Substitutions in an antibody Fv against a mannitol-specific EIIB domain

The binder covers a surface made of a glycine-rich loop, the start of the helix that follows it, and neighboring acidic and nonpolar side chains. This surface belongs to the EIIB type-2 domain of the mannitol-specific phosphotransferase system EIICB component from Mycoplasma pneumoniae. The binder is an antibody Fv with a heavy chain (HC) and a light chain (LC). All structures are modeled, and every binding outcome is predicted from them rather than measured.

Target sequence: SQVTFVCDAGMGSSTMGAAIFRKELKNQNIEDITVINKAIVDLKDEKVIITISQLYDRVKAKRADATIYTINQFLDKQGYLTIIEKIKNEKN

Starting design: VH: QVQLQESGPGLVKPSQTLSLTCSFSGFSFSTRDVGLGWIRQPSGKGLEWLAHINSKDRKYYNPSLKSRLTISKDTSKNQVSLKITSVTAADTAVYFCARNDFDKPGFSSWGQGTLVTVSS VL: DIQMTQSTSSLSASVGDRVTITCRASQSVDLIVNWYQQKPGKAVKLLIYWASRLGSGVPSRFSGSGSGTDYTLTISSLQQEDFATYFCQQGLSVPVTFGQGTKLEIK

Backbone model:
Amino acid sequence: SQVTFVCDAGMGSSTMGAAIFRKELKNQNIEDITVINKAIVDLKDEKVIITISQLYDRVKAKRADATIYTINQFLDKQGYLTIIEKIKNEKN
Amino acid sequence: QVQLQESGPGLVKPSQTLSLTCSFSGFSFSTRDVGLGWIRQPSGKGLEWLAHINSKDRKYYNPSLKSRLTISKDTSKNQVSLKITSVTAADTAVYFCARNDFDKPGFSSWGQGTLVTVSS
Amino acid sequence: DIQMTQSTSSLSASVGDRVTITCRASQSVDLIVNWYQQKPGKAVKLLIYWASRLGSGVPSRFSGSGSGTDYTLTISSLQQEDFATYFCQQGLSVPVTFGQGTKLEIK
Repeated sequence: SQVTFVCDAGMGSSTMGAAIFRKELKNQNIEDITVINKAIVDLKDEKVIITISQLYDRVKAKRADATIYTINQFLDKQGYLTIIEKIKNEKN
Repeated sequence: QVQLQESGPGLVKPSQTLSLTCSFSGFSFSTRDVGLGWIRQPSGKGLEWLAHINSKDRKYYNPSLKSRLTISKDTSKNQVSLKITSVTAADTAVYFCARNDFDKPGFSSWGQGTLVTVSS
Repeated sequence: DIQMTQSTSSLSASVGDRVTITCRASQSVDLIVNWYQQKPGKAVKLLIYWASRLGSGVPSRFSGSGSGTDYTLTISSLQQEDFATYFCQQGLSVPVTFGQGTKLEIK
């Protein structure tokens, strides 16, 4: 499956967030999730998205049918652990 | 040792296309997840971001100027270029090239800038 | 668009002074704020990234703080070489935007 980190400006913030998320997937031995980064303008058919709260409405407007998880800031490790648990529970 | 140098035409007539080139050294798009972008500053005024491009060829444009802007990179020449079509006097400014990198978000390295004057 | 407002366009101070420059975002930018120093004839220099992190080679007298919409740059003991124009910038949303600048002048 795929999780897409979404930013607007492409200034590196979502890349740092994605790196933290990948590390936590590795720490939990989760190997079946691919993490990619995209800007809002490049969104097309992504199904699972992580973004910050400030971008939620704009992401939702573009991808109304996607599952959108939000975090308070891209360096929020605990937020990512919570999202990983939610993703695991939806597979069951 | 990151270095960035802008080059441009100096003077451009109204309605023409402005072409700018940023030549860089001290890094490569093939080895780093970085971006290069263009910021301009009219005389005595603030900074206006125009566009940037990253190592994966993702392009970001200022929406107010998007229809007039084209950014591209030439990895083999270590260059990033910007074209601005249909210029007017409002496009007179110093144009800066700047690098955005992963480990120091923000524009971590800047060129000295190149002045472009739009005048008939 | 996220507007970055530096309410003071010009500030006079003396060597040795503690100086604070403020920047307000029109909406929360969650620490994705950078500060730059511009001097005539010189390349723009990144001072602070992500609100509070010191740029490479930047003296420790520079510091940044803030959260949400309100951010500050502080120079703890002003030096002769610090007279320049300072810009804040948000990197959260397109368009990337800068404050209008605060010129720090010798008193």

Numbering is sequential along each chain and follows no antibody scheme. In the starting design, HC H52, N100 and F107 join LC V96 around target M11. HC Y60 lies against target A9, G10 and A39, HC R58 forms a salt bridge with target D42, and the LC V94 backbone hydrogen-bonds to target D8.

Relative to the starting design, HC Y60N + LC S28T + LC I32N is predicted to disfavor complex formation. Besides the tyrosine, this mutant replaces a serine that hydrogen-bonds to target Q54 and an isoleucine that touches target S13. It cannot be placed reliably on the target, so no single substitution can be blamed.

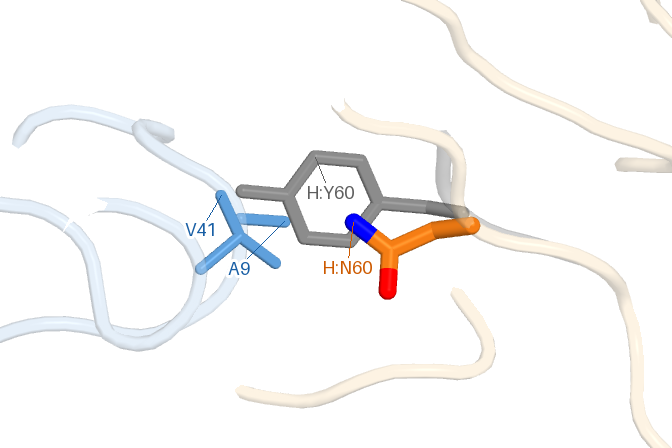
HC Y60N is shown near target A9 and V41, with the old side chain gray, the new one orange and target residues blue. The close-ups each come from a single predicted structure, whose polar contacts are dashed; a bond that most other predictions lack is treated as absent in the text.

Swapping in HC N54R + HC Y60D + LC V94L is expected to give a weaker binder. The model finds no dependable binding arrangement. Aspartate plausibly suits the small, nonpolar target residues under HC Y60 poorly, although the three substitutions are not separated here.

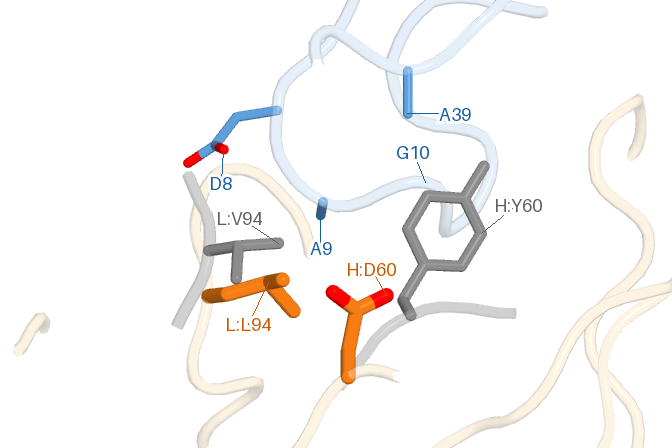
LC V94L and HC Y60D are shown with target D8, A9, G10 and A39.

In the HC R58S mutant, predicted binding is about as strong as in the starting design, which is retained. The salt bridge to target D42 becomes a hydrogen bond, while HC Y60 gains contact with target V41. A small polar partner apparently serves this aspartate as well as a charged one.

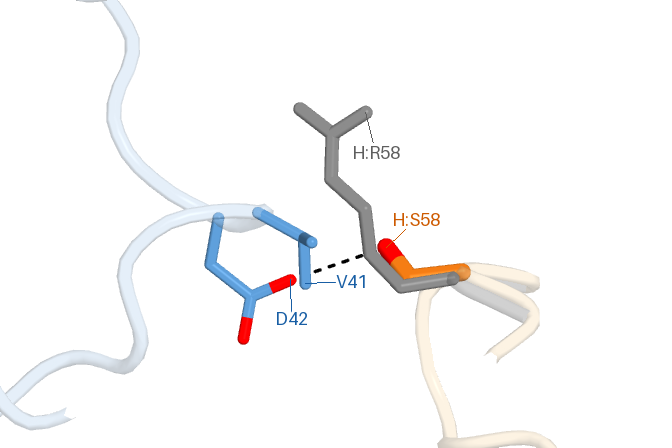
HC R58S is shown beside target V41 and D42.

Compared with the starting design, HC Y60S alone disfavors complex formation in the model. Serine cannot supply the broad ring that covers target A9, G10 and A39, and no reliable pose emerges. Every mutant with a small polar residue here fares worse, suggesting a need for bulk or aromatic character.

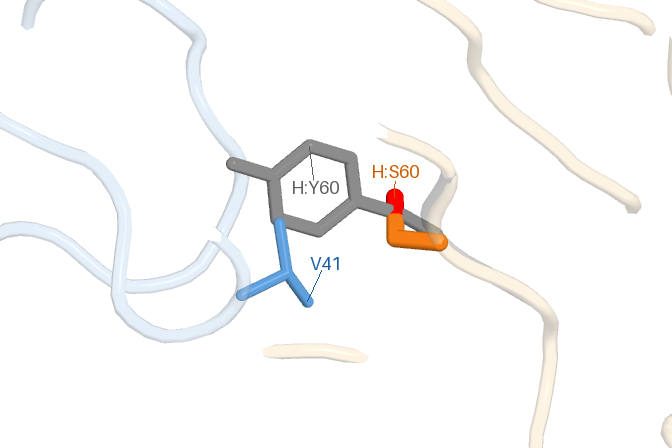
HC Y60S is shown near target V41.

Introducing HC N54R + HC R58S + LC V94L yields a stronger predicted binder, which becomes the best design so far. In CDR-H2, HC R54 hydrogen-bonds to the backbone of target G10, where asparagine has no lasting contact, and HC S58 again hydrogen-bonds to target D42. LC L94 preserves the valine's contacts with target D8 and A9. The arginine's reach may help, but its contribution is not isolated.

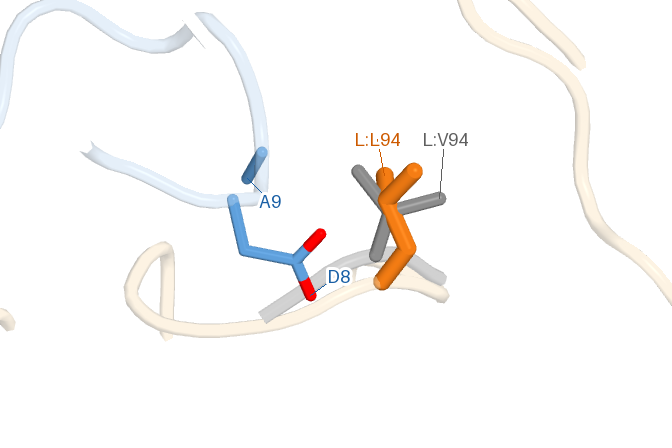
LC V94L is shown against target D8 and A9.

In the LC W50K mutant, modeled binding is weaker than in the best design so far. The CDR-L2 tryptophan rests on target S13 and M16, whereas lysine touches only the methionine. HC N100 also loses its hydrogen bond to target M11, and LC V96 its packing there. A flexible, charged chain probably covers this helix less well than a flat ring.

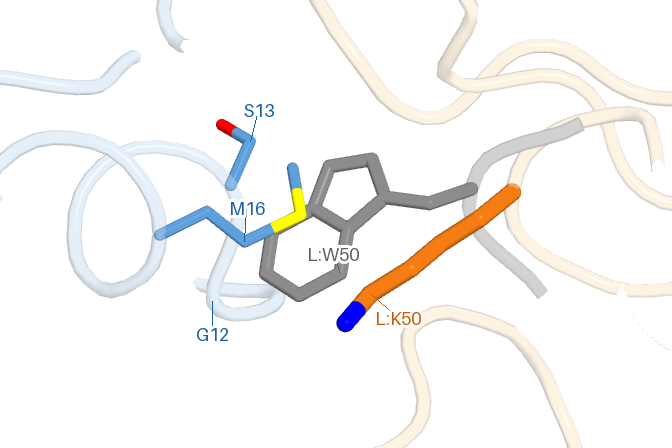
LC W50K is shown with target G12, S13 and M16.

Relative to the best design so far, HC F107L is predicted to leave complex formation essentially unaffected, and it is not kept. Both side chains at this CDR-H3 position contact target M11, so nonpolar bulk appears sufficient without an aromatic ring.

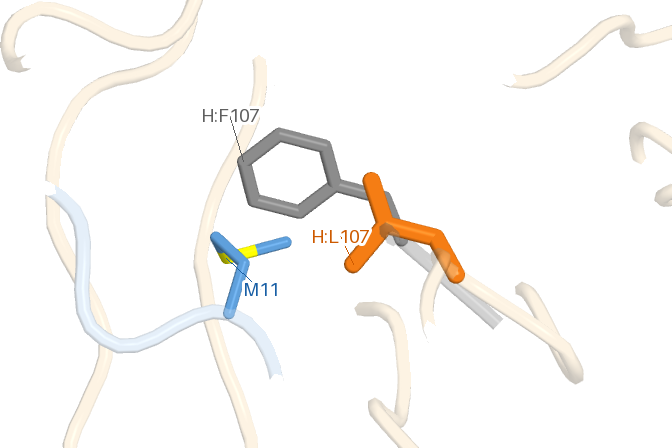
HC F107L is shown next to target M11.

Swapping in HC H52V is expected to weaken binding. The CDR-H2 histidine touches target M11 and hydrogen-bonds to the backbone of target A9 and G10. The valine mutant has no trustworthy pose, leaving open whether the lost bonds or valine's short, branched shape matter.

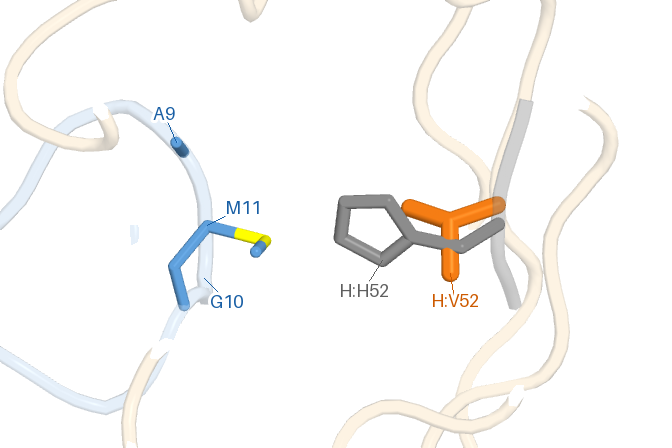
HC H52V is shown with target A9, G10 and M11.

In the LC S93L mutant, computed binding is stronger, and this becomes the best design so far. The CDR-L3 serine's hydrogen bond to target D8 gives way to leucine packing against target D8 and L55. Covering the target leucine with another nonpolar side chain likely outweighs the lost bond.

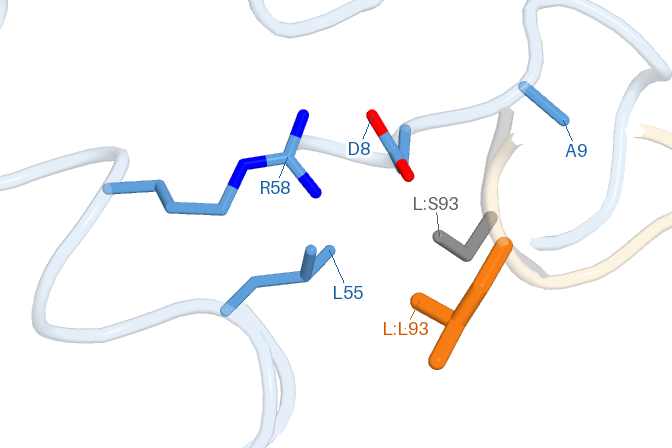
LC S93L is shown among target D8, A9, L55 and R58.

Against the best design so far, LC L31N leaves predicted complex formation about the same and is not carried forward. The CDR-L1 leucine touches target L75, while asparagine makes no persistent contact. That packing seems dispensable, or is offset as LC L92 meets target Q54.

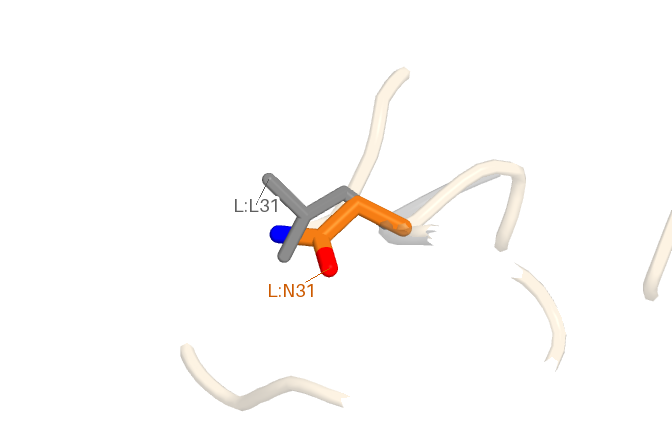
LC L31N is shown, with no target residue near enough to draw.

Introducing HC F102Q gives an equally good predicted binder, so phenylalanine stays. At this CDR-H3 position, phenylalanine only grazes target T15 and glutamine sits against it more fully. Elsewhere, HC R54 gains packing with target G10 and LC L93 loses target L55, changes that may roughly cancel.

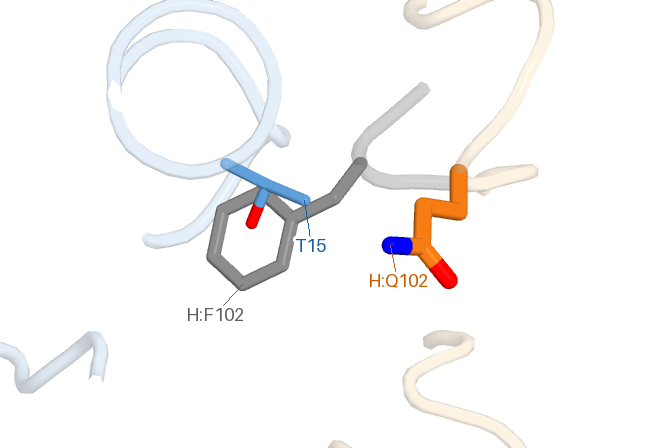
HC F102Q is shown beside target T15.

In the LC D30T mutant, modeled binding matches the best design so far, which stands. Both CDR-L1 residues lie against target Q73, suggesting that this contact needs no negative charge. HC Y60 loses target A9, G10 and A39 while contacts form elsewhere, so that packing alone may not explain the tyrosine's importance.

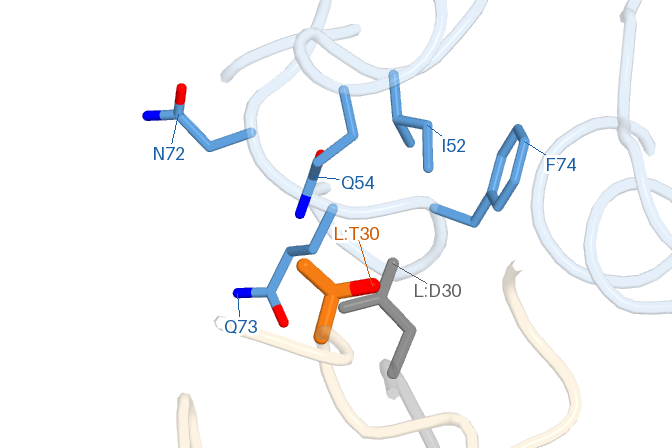
LC D30T is shown with target I52, Q54, N72, Q73 and F74.

Relative to the best design so far, LC L94Y is predicted to disfavor complex formation. Its backbone still hydrogen-bonds to target D8, but packing against target D8 and A9 disappears. Tyrosine may be too large for a site that accepts valine and leucine, and new contacts from HC F102 do not compensate.

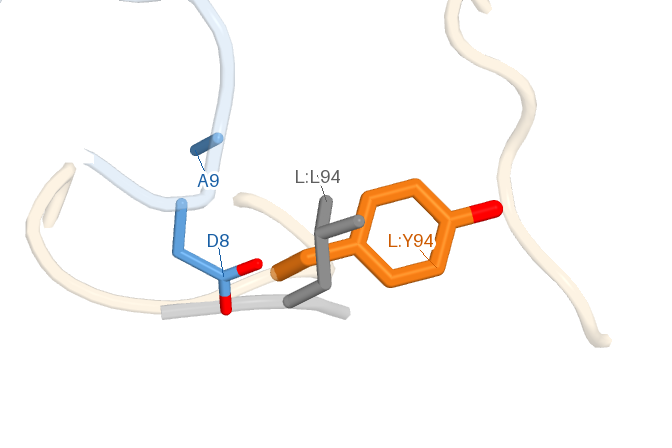
LC L94Y is shown near target D8 and A9.

Restoring arginine through HC S58R is expected to leave an equally good binder, and serine is retained. The hydrogen bond to target D42 becomes a salt bridge again, with added packing against target V41 and D42. The exchange is thus neutral in both directions, despite the charge pairing.

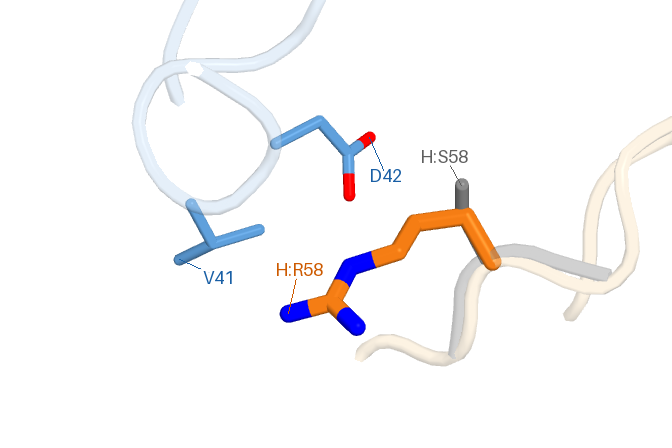
HC S58R is shown with target V41 and D42.

In the HC H52V + LC D30L + LC G91M mutant, predicted binding is about as strong as in the best design so far, and none of the three is kept. HC V52 still touches target M11 but lacks the hydrogen bond to target A9. LC L30 extends from target Q73 to I52 and F74, and LC M91 presses against target M11, which glycine hardly reaches. Since HC H52V alone is unfavorable in an earlier design, the added nonpolar contacts may offset its cost.

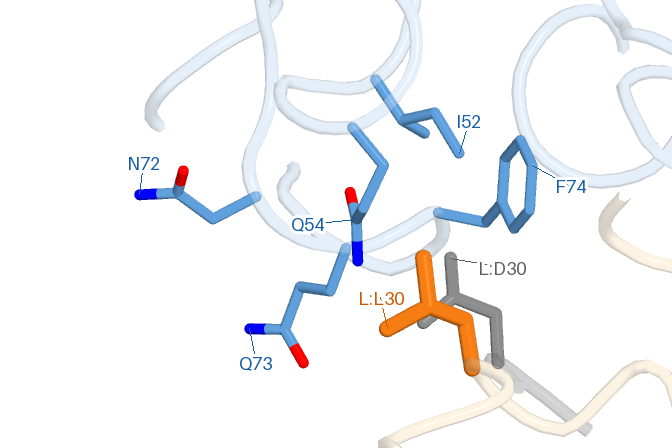
LC D30L is shown among target I52, Q54, N72, Q73 and F74.

Compared with the best design so far, HC K104R + LC L93R + LC L94V disfavors complex formation in the model. Neither residue at HC 104 holds a target contact, and LC V94 keeps the leucine's contacts. LC R93 trades packing against target D8 and L55 for a hydrogen bond to the target Q54 backbone, and comes close to target R58. Repulsion between these arginines is a plausible cause, though it is not tested alone.

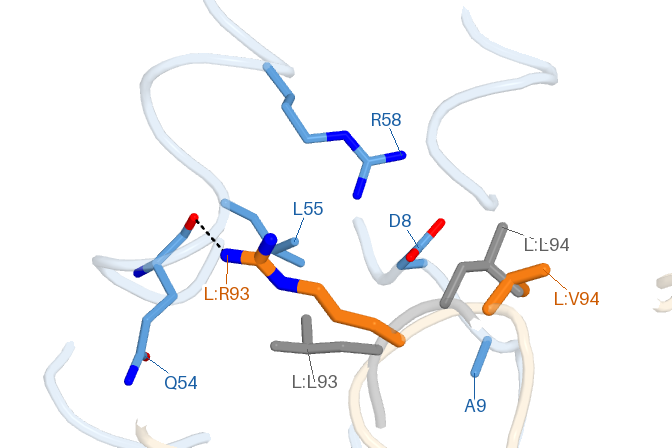
LC L93R and LC L94V are shown with target D8, A9, Q54, L55 and R58.

Swapping in HC H52L gives a much stronger predicted binder, which is carried forward. The histidine's contacts with target A9 and M11 vanish, and leucine makes no stable target contact itself. Instead the binder shifts: HC R54 gains a hydrogen bond to the target A9 backbone and HC F102 reaches target C7 and N37, while HC Y60 leaves target A9 and G10 and LC L93 leaves target D8. The benefit is probably indirect, with leucine permitting a fit that histidine and the shorter valine do not.

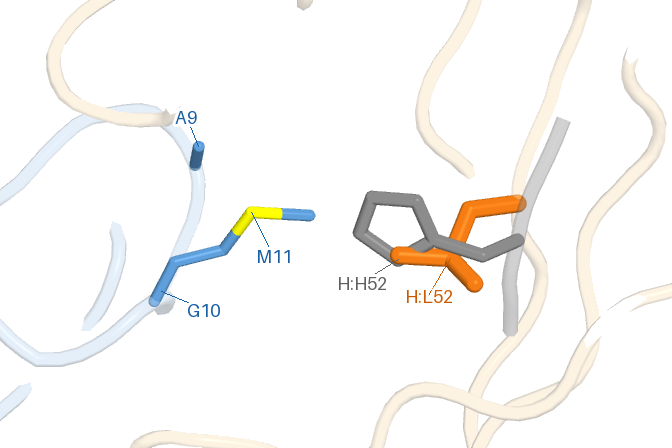
HC H52L is shown near target A9, G10 and M11.

The best design overall carries HC H52L + HC N54R + HC R58S + LC S93L + LC V94L. It is predicted to bind far better than the starting design, and its interface is modeled with confidence.

Final design: VH: QVQLQESGPGLVKPSQTLSLTCSFSGFSFSTRDVGLGWIRQPSGKGLEWLALIRSKDSKYYNPSLKSRLTISKDTSKNQVSLKITSVTAADTAVYFCARNDFDKPGFSSWGQGTLVTVSS VL: DIQMTQSTSSLSASVGDRVTITCRASQSVDLIVNWYQQKPGKAVKLLIYWASRLGSGVPSRFSGSGSGTDYTLTISSLQQEDFATYFCQQGLLLPVTFGQGTKLEIK

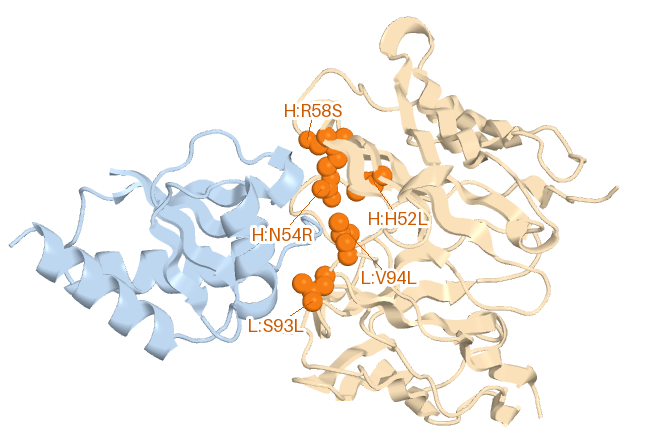
The final complex is shown with the target pale blue, the binder pale orange and side chains that differ from the start as orange spheres.

The predictions favor a binder that combines hydrogen bonds to the target's D8 to G12 loop with nonpolar packing around it. HC R54 and D103 and LC W50 bond to the loop's backbone, and the LC L94 backbone engages target D8. HC N100, HC F107 and LC V96 surround target M11, while HC F102 spreads over target C7, G10 and N37 to A39. Aromatic side chains are preferred over the replacements tried at HC 60, beside target A39 and V41, and at LC 50. Leucine is favored at LC 93, facing target Q54 and L55, and at HC 52, where it appears to set the pose. LC 94 suits a medium-sized aliphatic residue.

There is latitude at HC 58, 102 and 107 and at LC 30 and 31, at least before the pose shifts. The predictions argue against small polar residues at HC 60, lysine at LC 50, tyrosine at LC 94, valine on its own at HC 52 and, more tentatively, a positive charge at LC 93 near target R58.